Engineer: The residue that stands out at this site is an aspartate on a target strand, with an arginine, a lysine and another aspartate from the binder gathered around it. The target is a DUF2442 domain-containing protein from unclassified Ignavibacteriota, possibly just one domain of it.

The target sequence is: MTKYPKIIDAKAKSPYVIEVLFDNQITKIYDFEPLLSDANFRILNEFNVFKNFSISAGGYGLEWNEDLDISESELWVNGKERE

The starting design, an 87-residue minibinder, is: MRYPVTIRIKPAPQEGIFGDRLLAVAIVRSEEELERVLRILLRAYGRDKMIAVVIKVGGEMRHFYVSPSDDEDEVVREVKKFVRSVN

This is the structural model for those sequences.
């Protein structure tokens, strides 16, 4: 079974970008703007909601509420490595 | 005694295609039900492409990224192993 790096830290950098540090010591930048028109993610257009997330147990995602999270694999595959 | 385990099925991430959408969700109340439902979901969603199998139990979560070439019995064993480690 495939495995992806786990999240060890994350912070909002700006609306609507999150910087994510993975357990392989690589940092990626994920731009949420493509997702913000999706009904599931639209609430994140409110920056006070966007910036207030937690890291899911085991580093498998970022969680805003019980119904809204994003997986570590999405952040890894579609994140951009920071130089 | 209650044994609610949540199984969520998501597509595996694809480079350049943003999204983390839910394909299916099931709540199971025993290990027997976990195995039966998981095999159904693997067969329904995992035959042609890699999927994410998300297992939530208690305050714990784990993602299993399963490809069509993975052995179904091994996937079931690994999921059961995780659930047993929490409960």
């Amino acid at each position: 079974m495939t495995k992806y790096p786990k999240i060890i830290d994350a912070k909002a950098k700006s609306p609507y970008v999150i910087e994510v540090l993975f357990d392989n010591q690589i940092t990626k930048i994920y731009d949420f703007e493509p997702l913000l028109s999706d009904a599931n993610f639209r609430i994140l257009n409110e920056f006070n909601v966007f910036k207030n997330f937690s890291i899911s147990a085991g580093g498998y995602g970022l969680e805003w509420n019980e119904d809204l999270d994003i997986s570590e694999s999405e952040l890894w595959v579609n994140g951009k490595e920071r130089e | 005694m209650r044994y609610p385990v949540t199984i969520r099925i998501k597509p595996a991430p694809q480079e350049g295609i943003f999204g983390d959408r839910l394909l299916a969700v099931a709540i199971v109340r025993s290990e027997e039900e976990l195995e039966r439902v998981l095999r159904i979901l693997l067969r329904a969603y995992g035959r042609d492409k890699m999927i994410a199998v998300v297992i939530k139990v208690g305050g714990e979560m784990r993602h299993f990224y399963v490809s069509p070439s993975d052995d179904e019995d091994e996937v079931v064993r690994e999921v059961k192993k995780f659930v047993r480690s929490v409960n």

How do they fit together?

Analyst: All structures and outcomes here are computed, so any change in binding is a prediction and not a measurement. That aspartate, target D69, forms salt bridges with binder R8 and K10 on the first strand. The binder loop from P13 to D20 lies against the target helix that includes E74, V77 and N78. The binder's fourth strand runs past target Y60 and reaches the target's N-terminus.

Engineer: The first round is E15P. How does it do?

Analyst: It ranks better and is carried forward. In the binder loop, E15 only grazes target V77 and N78, whereas proline rests against V77. Its nonpolar ring probably suits the valine better than a charge does, and may stiffen the loop. Binder V66 loses contact with target M1, but the mutation comes out ahead regardless.

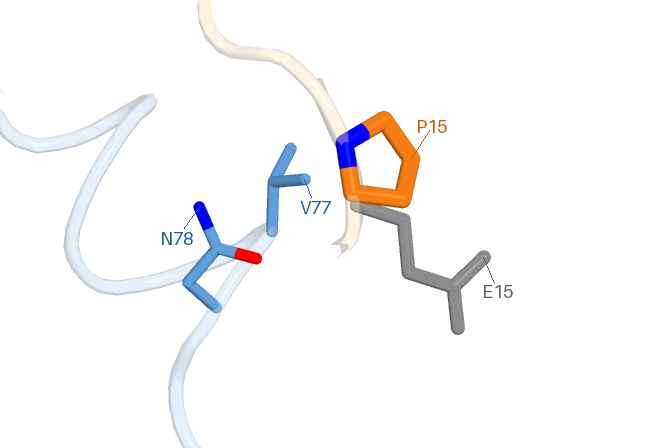
E15P beside target V77 and N78, with the old side chain in gray, the new one in orange and target residues in blue. Only one of the repeated predictions is pictured each time, with dashes for its possible hydrogen bonds; the text goes by what most predictions agree on, which may be fewer bonds.

Engineer: What about F18P, in the same loop?

Analyst: This is predicted to be helpful, so the best design so far now has both prolines. F18 lies against target Y30, P34 and N78, while P18 touches only P34. The contacts do not explain the gain. Perhaps the bulky aromatic ring is an awkward fit here.

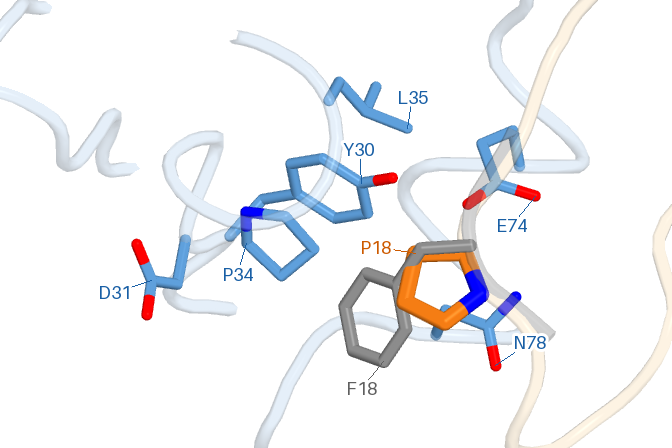
F18P with target Y30, D31, P34, L35, E74 and N78.

Engineer: And D20L?

Analyst: It ranks far worse. Binder D20 sits near the like charge of target D69, but it also touches I70 and hydrogen-bonds to S71, including its backbone. Leucine finds contacts with target L35, F41, I70 and E74, yet cannot make those bonds. Elsewhere, binder P13 gains target E74, but K10 loses its bond to S71, I17 its bond to N78 and P18 its contact with P34. The aspartate seems to anchor the loop, which outweighs any repulsion.

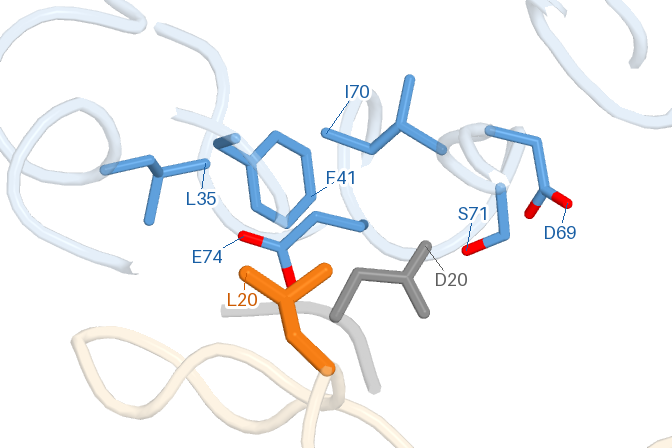
D20L with target L35, F41, D69, I70, S71 and E74.

Engineer: What does Q14H do?

Analyst: It is predicted to be harmless, with no gain either, so Q14 stays. This loop residue hydrogen-bonds to target N78 through its backbone, which histidine does equally well. Binder I17 loses its backbone bond to N78 without an evident cost.

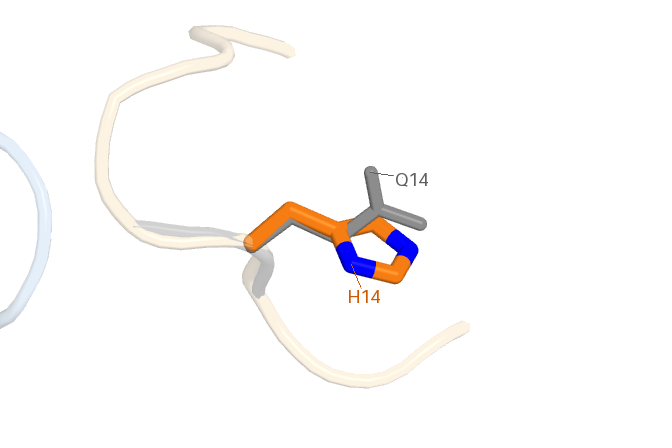
Q14H, with no target residue near enough to be drawn.

Engineer: How does F64R fare, on the fourth strand?

Analyst: It comes out far behind in the prediction. Binder F64 lies against target M1, a good nonpolar partner for an aromatic ring. With arginine, the complex cannot be placed reliably, so there are no new contacts to interpret. A charge may suit that patch poorly, or may disturb the binder's own packing.

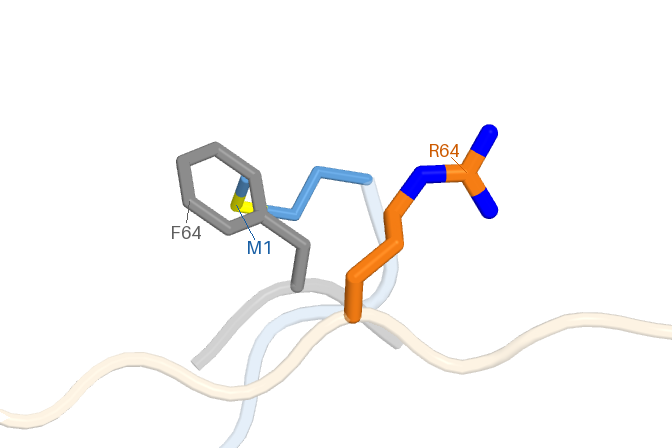
F64R beside target M1.

Engineer: Back at position 14, what about Q14E?

Analyst: It ranks about level with the best design so far and is not kept. The backbone bond to target N78 survives. Since glutamine, histidine and glutamate perform alike, the main chain appears to do the work here.

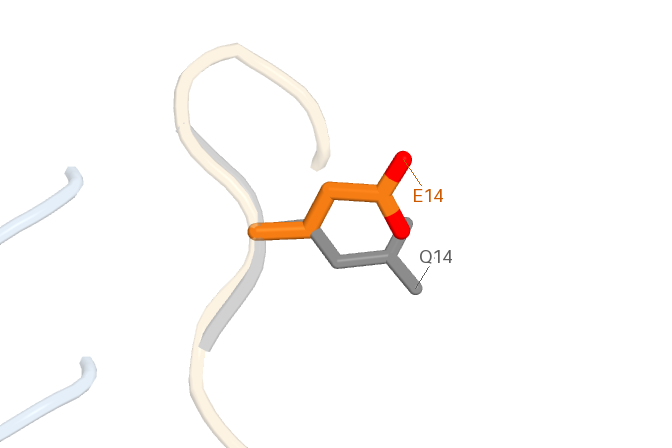
Q14E, with no target residue within drawing range.

Engineer: And if position 18 changes again, with P18K?

Analyst: The prediction is essentially unchanged, and proline stays. Lysine gives up target P34, lies along Y30 and N78, and hydrogen-bonds to the backbone of D31. Very different side chains therefore serve equally well. That suggests the earlier gain owes more to removing phenylalanine than to anything unique to proline.

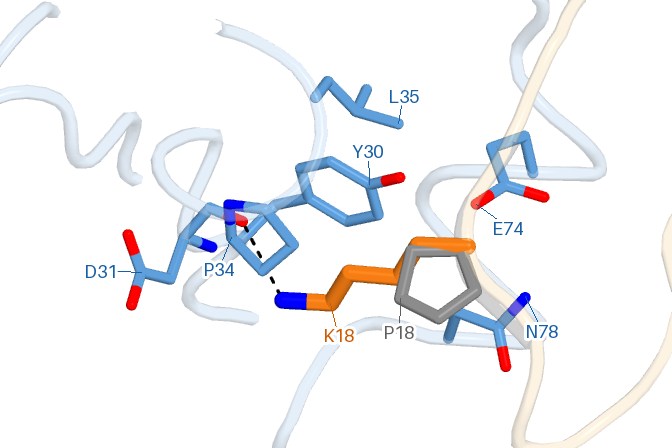
P18K with target Y30, D31, P34, L35, E74 and N78.

Engineer: What happens with R8Y?

Analyst: It is predicted to be very harmful. Binder R8, on the first strand, forms a salt bridge with target D69, and the tyrosine variant has no dependable modelled arrangement. Tyrosine has no positive charge to offer the aspartate, which is the likeliest cause.

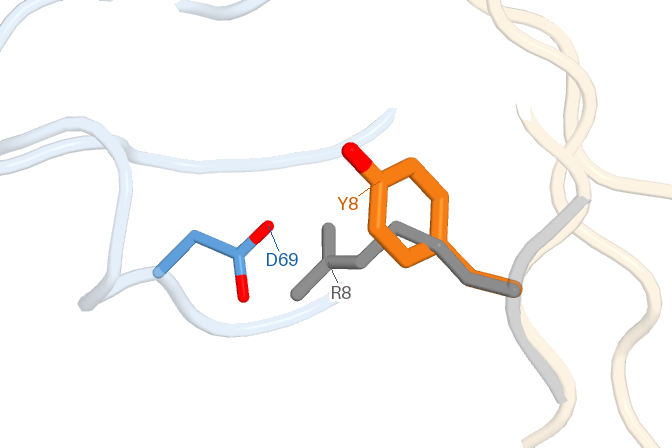
R8Y near target D69, with the variant overlaid on the earlier design's pose.

Engineer: How does P13A compare?

Analyst: It ranks worse. Proline in this binder loop sits against target S73 and V77, and alanine touches the same residues, so the contacts alone give no explanation. The ring may fill the space more snugly or hold the backbone in a useful shape.

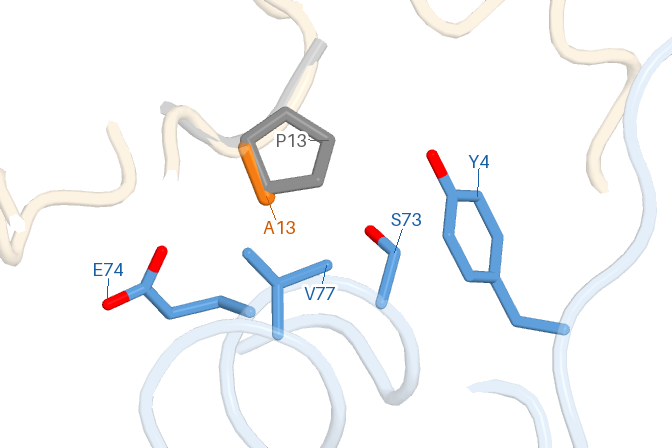
P13A with target Y4, S73, E74 and V77.

Engineer: What about E60I?

Analyst: That comes out behind in the prediction. Binder E60, on the fourth strand, just brushes target A57, and isoleucine makes no consistent contact with the target. Binder P13 gains target Y4, while M61 loses S56 and R62 moves away from the like charge of K3. The strand may be shifting, so even a residue at the edge can matter through its neighbours.

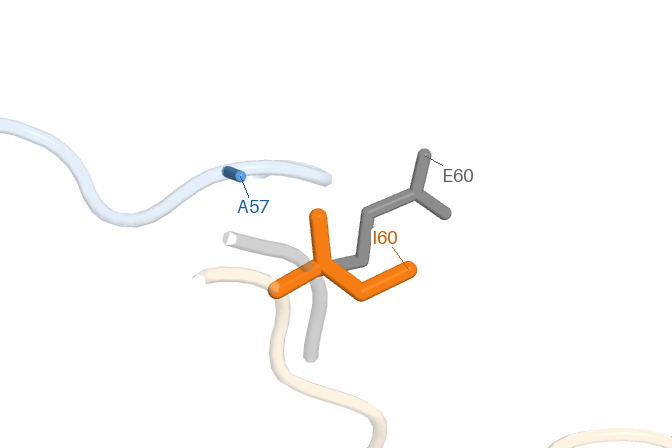
E60I beside target A57.

Engineer: And P13M?

Analyst: It ranks far worse. In place of proline's fit against target S73 and V77, there is no trustworthy model of the complex. Methionine may be too long for the space, and like alanine it lacks proline's backbone restraint. Both results point to a compact, rigid residue here.

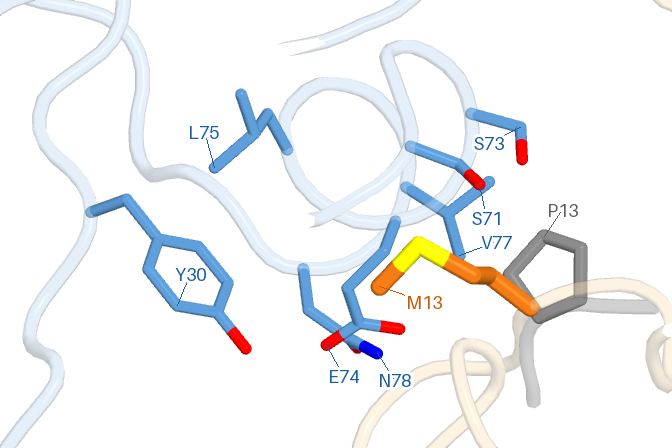
P13M overlaid on the earlier design's pose, with target Y30, S71, S73, E74, L75, V77 and N78.

Engineer: What is the result for M61Y?

Analyst: The mutation is predicted to be strongly harmful. Binder M61, on the fourth strand, rests against target S56, and with tyrosine the binder's placement becomes uncertain. A broad, rigid ring may not fit where a flexible chain does, though no reliable structure confirms that.

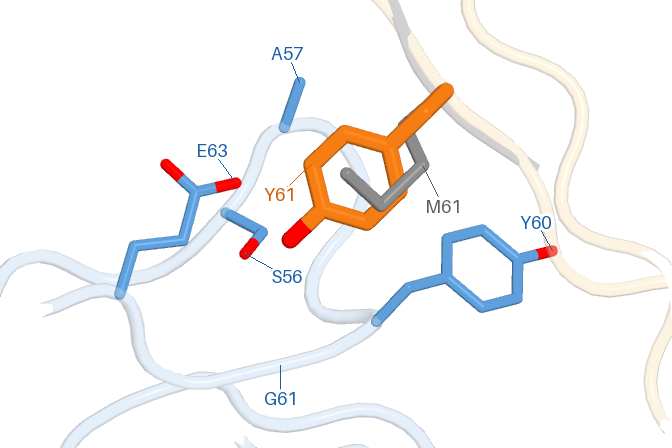
M61Y overlaid on the earlier design's pose, with target S56, A57, Y60, G61 and E63.

Engineer: How about K10L, on the first strand?

Analyst: It comes out far behind in the prediction. Binder K10 makes a salt bridge with target D69 and a hydrogen bond to S71, while leucine keeps no lasting hold on the target. Binder D20 also moves away from D69 and I70, and M61 leaves S56. A new bond from binder D70 to the backbone of target M1 does not compensate. The lysine plausibly helps two aspartates sit close together by offsetting their charge.

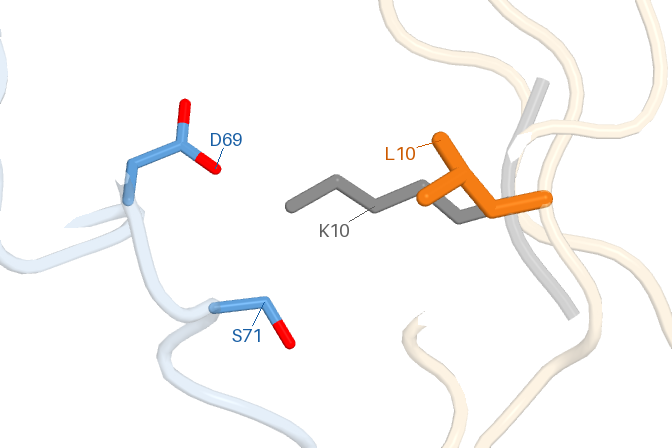
K10L with target D69 and S71.

Engineer: What does H63R do?

Analyst: It ranks far worse. Binder H63, on the fourth strand, touches target Y60 and S71 and hydrogen-bonds to E72. Arginine keeps the Y60 and S71 contacts, and adds a bond to the Y60 backbone and a salt bridge with D69. However, the E72 bond disappears, binder K10 loses its bond to S71, and R62 moves away from target K3. The longer side chain seems to upset a polar network that an extra salt bridge cannot replace.

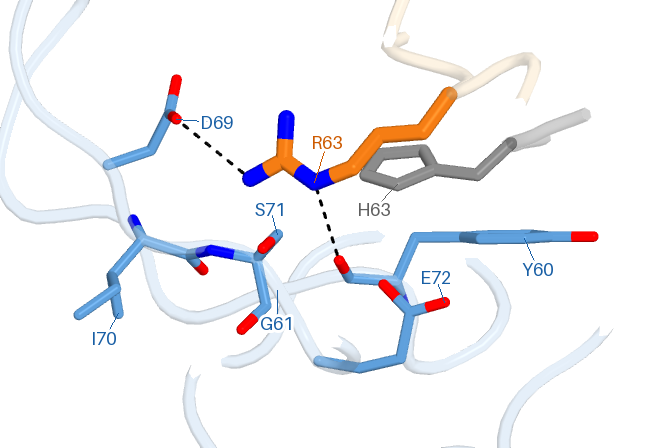
H63R with target Y60, G61, D69, I70, S71 and E72.

Engineer: And Y65F, further along that strand?

Analyst: It is predicted to be very harmful, although it removes only a hydroxyl. Binder Y65 lies against target T2, Y4, E72 and S73, hydrogen-bonds to E72 and S73, and pairs its backbone with that of T2. Phenylalanine still touches T2, Y4 and S73, but all those hydrogen bonds go, even the backbone one. The hydroxyl probably fixes the ring and, through it, the strand.

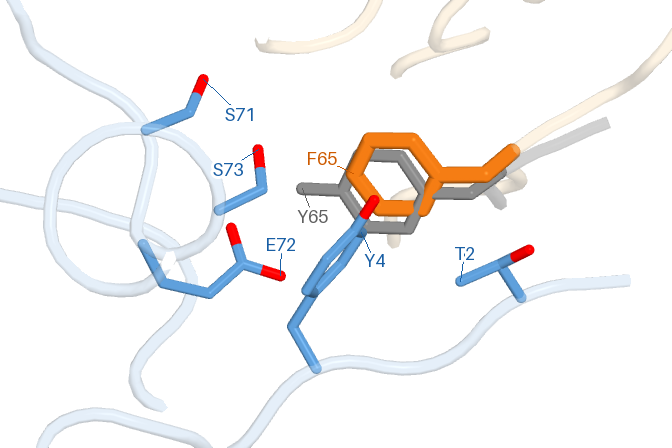
Y65F with target T2, Y4, S71, E72 and S73.

Engineer: What about M61R?

Analyst: It is predicted to be harmless but no improvement, so methionine stays. Arginine trades target S56 for contact with Y60 and a salt bridge with D69. Given the tyrosine result, this position appears to accept long, flexible chains, charged or not. Once more, adding a partner for D69 brings no net gain.

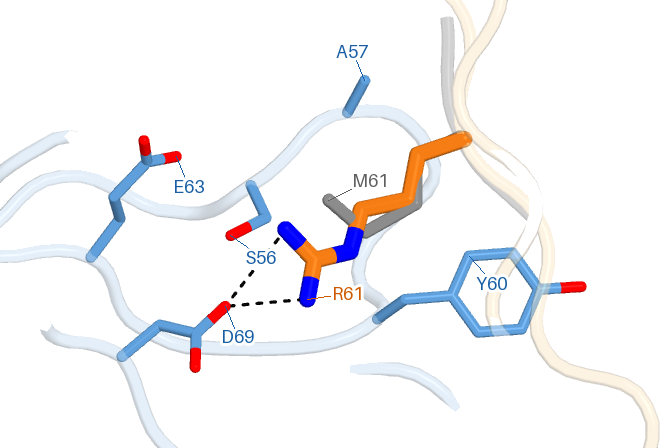
M61R with target S56, A57, Y60, E63 and D69.

Engineer: So which design is best overall?

Analyst: The one carrying E15P and F18P. It ranks far better than the start, and its interface is predicted with confidence.

Its sequence is: MRYPVTIRIKPAPQPGIPGDRLLAVAIVRSEEELERVLRILLRAYGRDKMIAVVIKVGGEMRHFYVSPSDDEDEVVREVKKFVRSVN

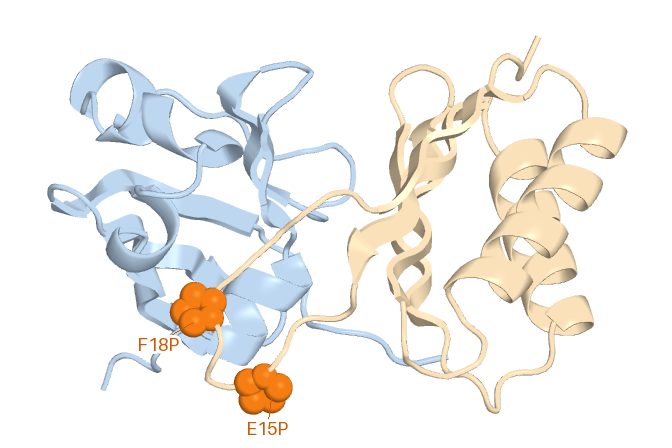
The whole final complex, with the target in pale blue, the binder in pale orange and the side chains that differ from the start as orange spheres.

Engineer: What does this target want from a binder?

Analyst: The predictions favor a precise polar core. Binder R8 and K10 supply positive charge to target D69, D20 hydrogen-bonds to S71, H63 to E72, and the Y65 hydroxyl to E72 and S73. Around that core, they favor aromatic F64 against target M1, and prolines at binder positions 13 and 15 against V77. Position 18 does better with proline or lysine than with phenylalanine, position 61 takes a flexible methionine or arginine, and position 14 accepts each polar side chain tried.

They disfavor swapping the polar anchors for nonpolar residues, replacing P13, or putting isoleucine at 60, tyrosine at 61 or arginine at 64. Extra nonpolar contacts or another salt bridge to target D69 are not expected to help binding when they cost the existing hydrogen bonds.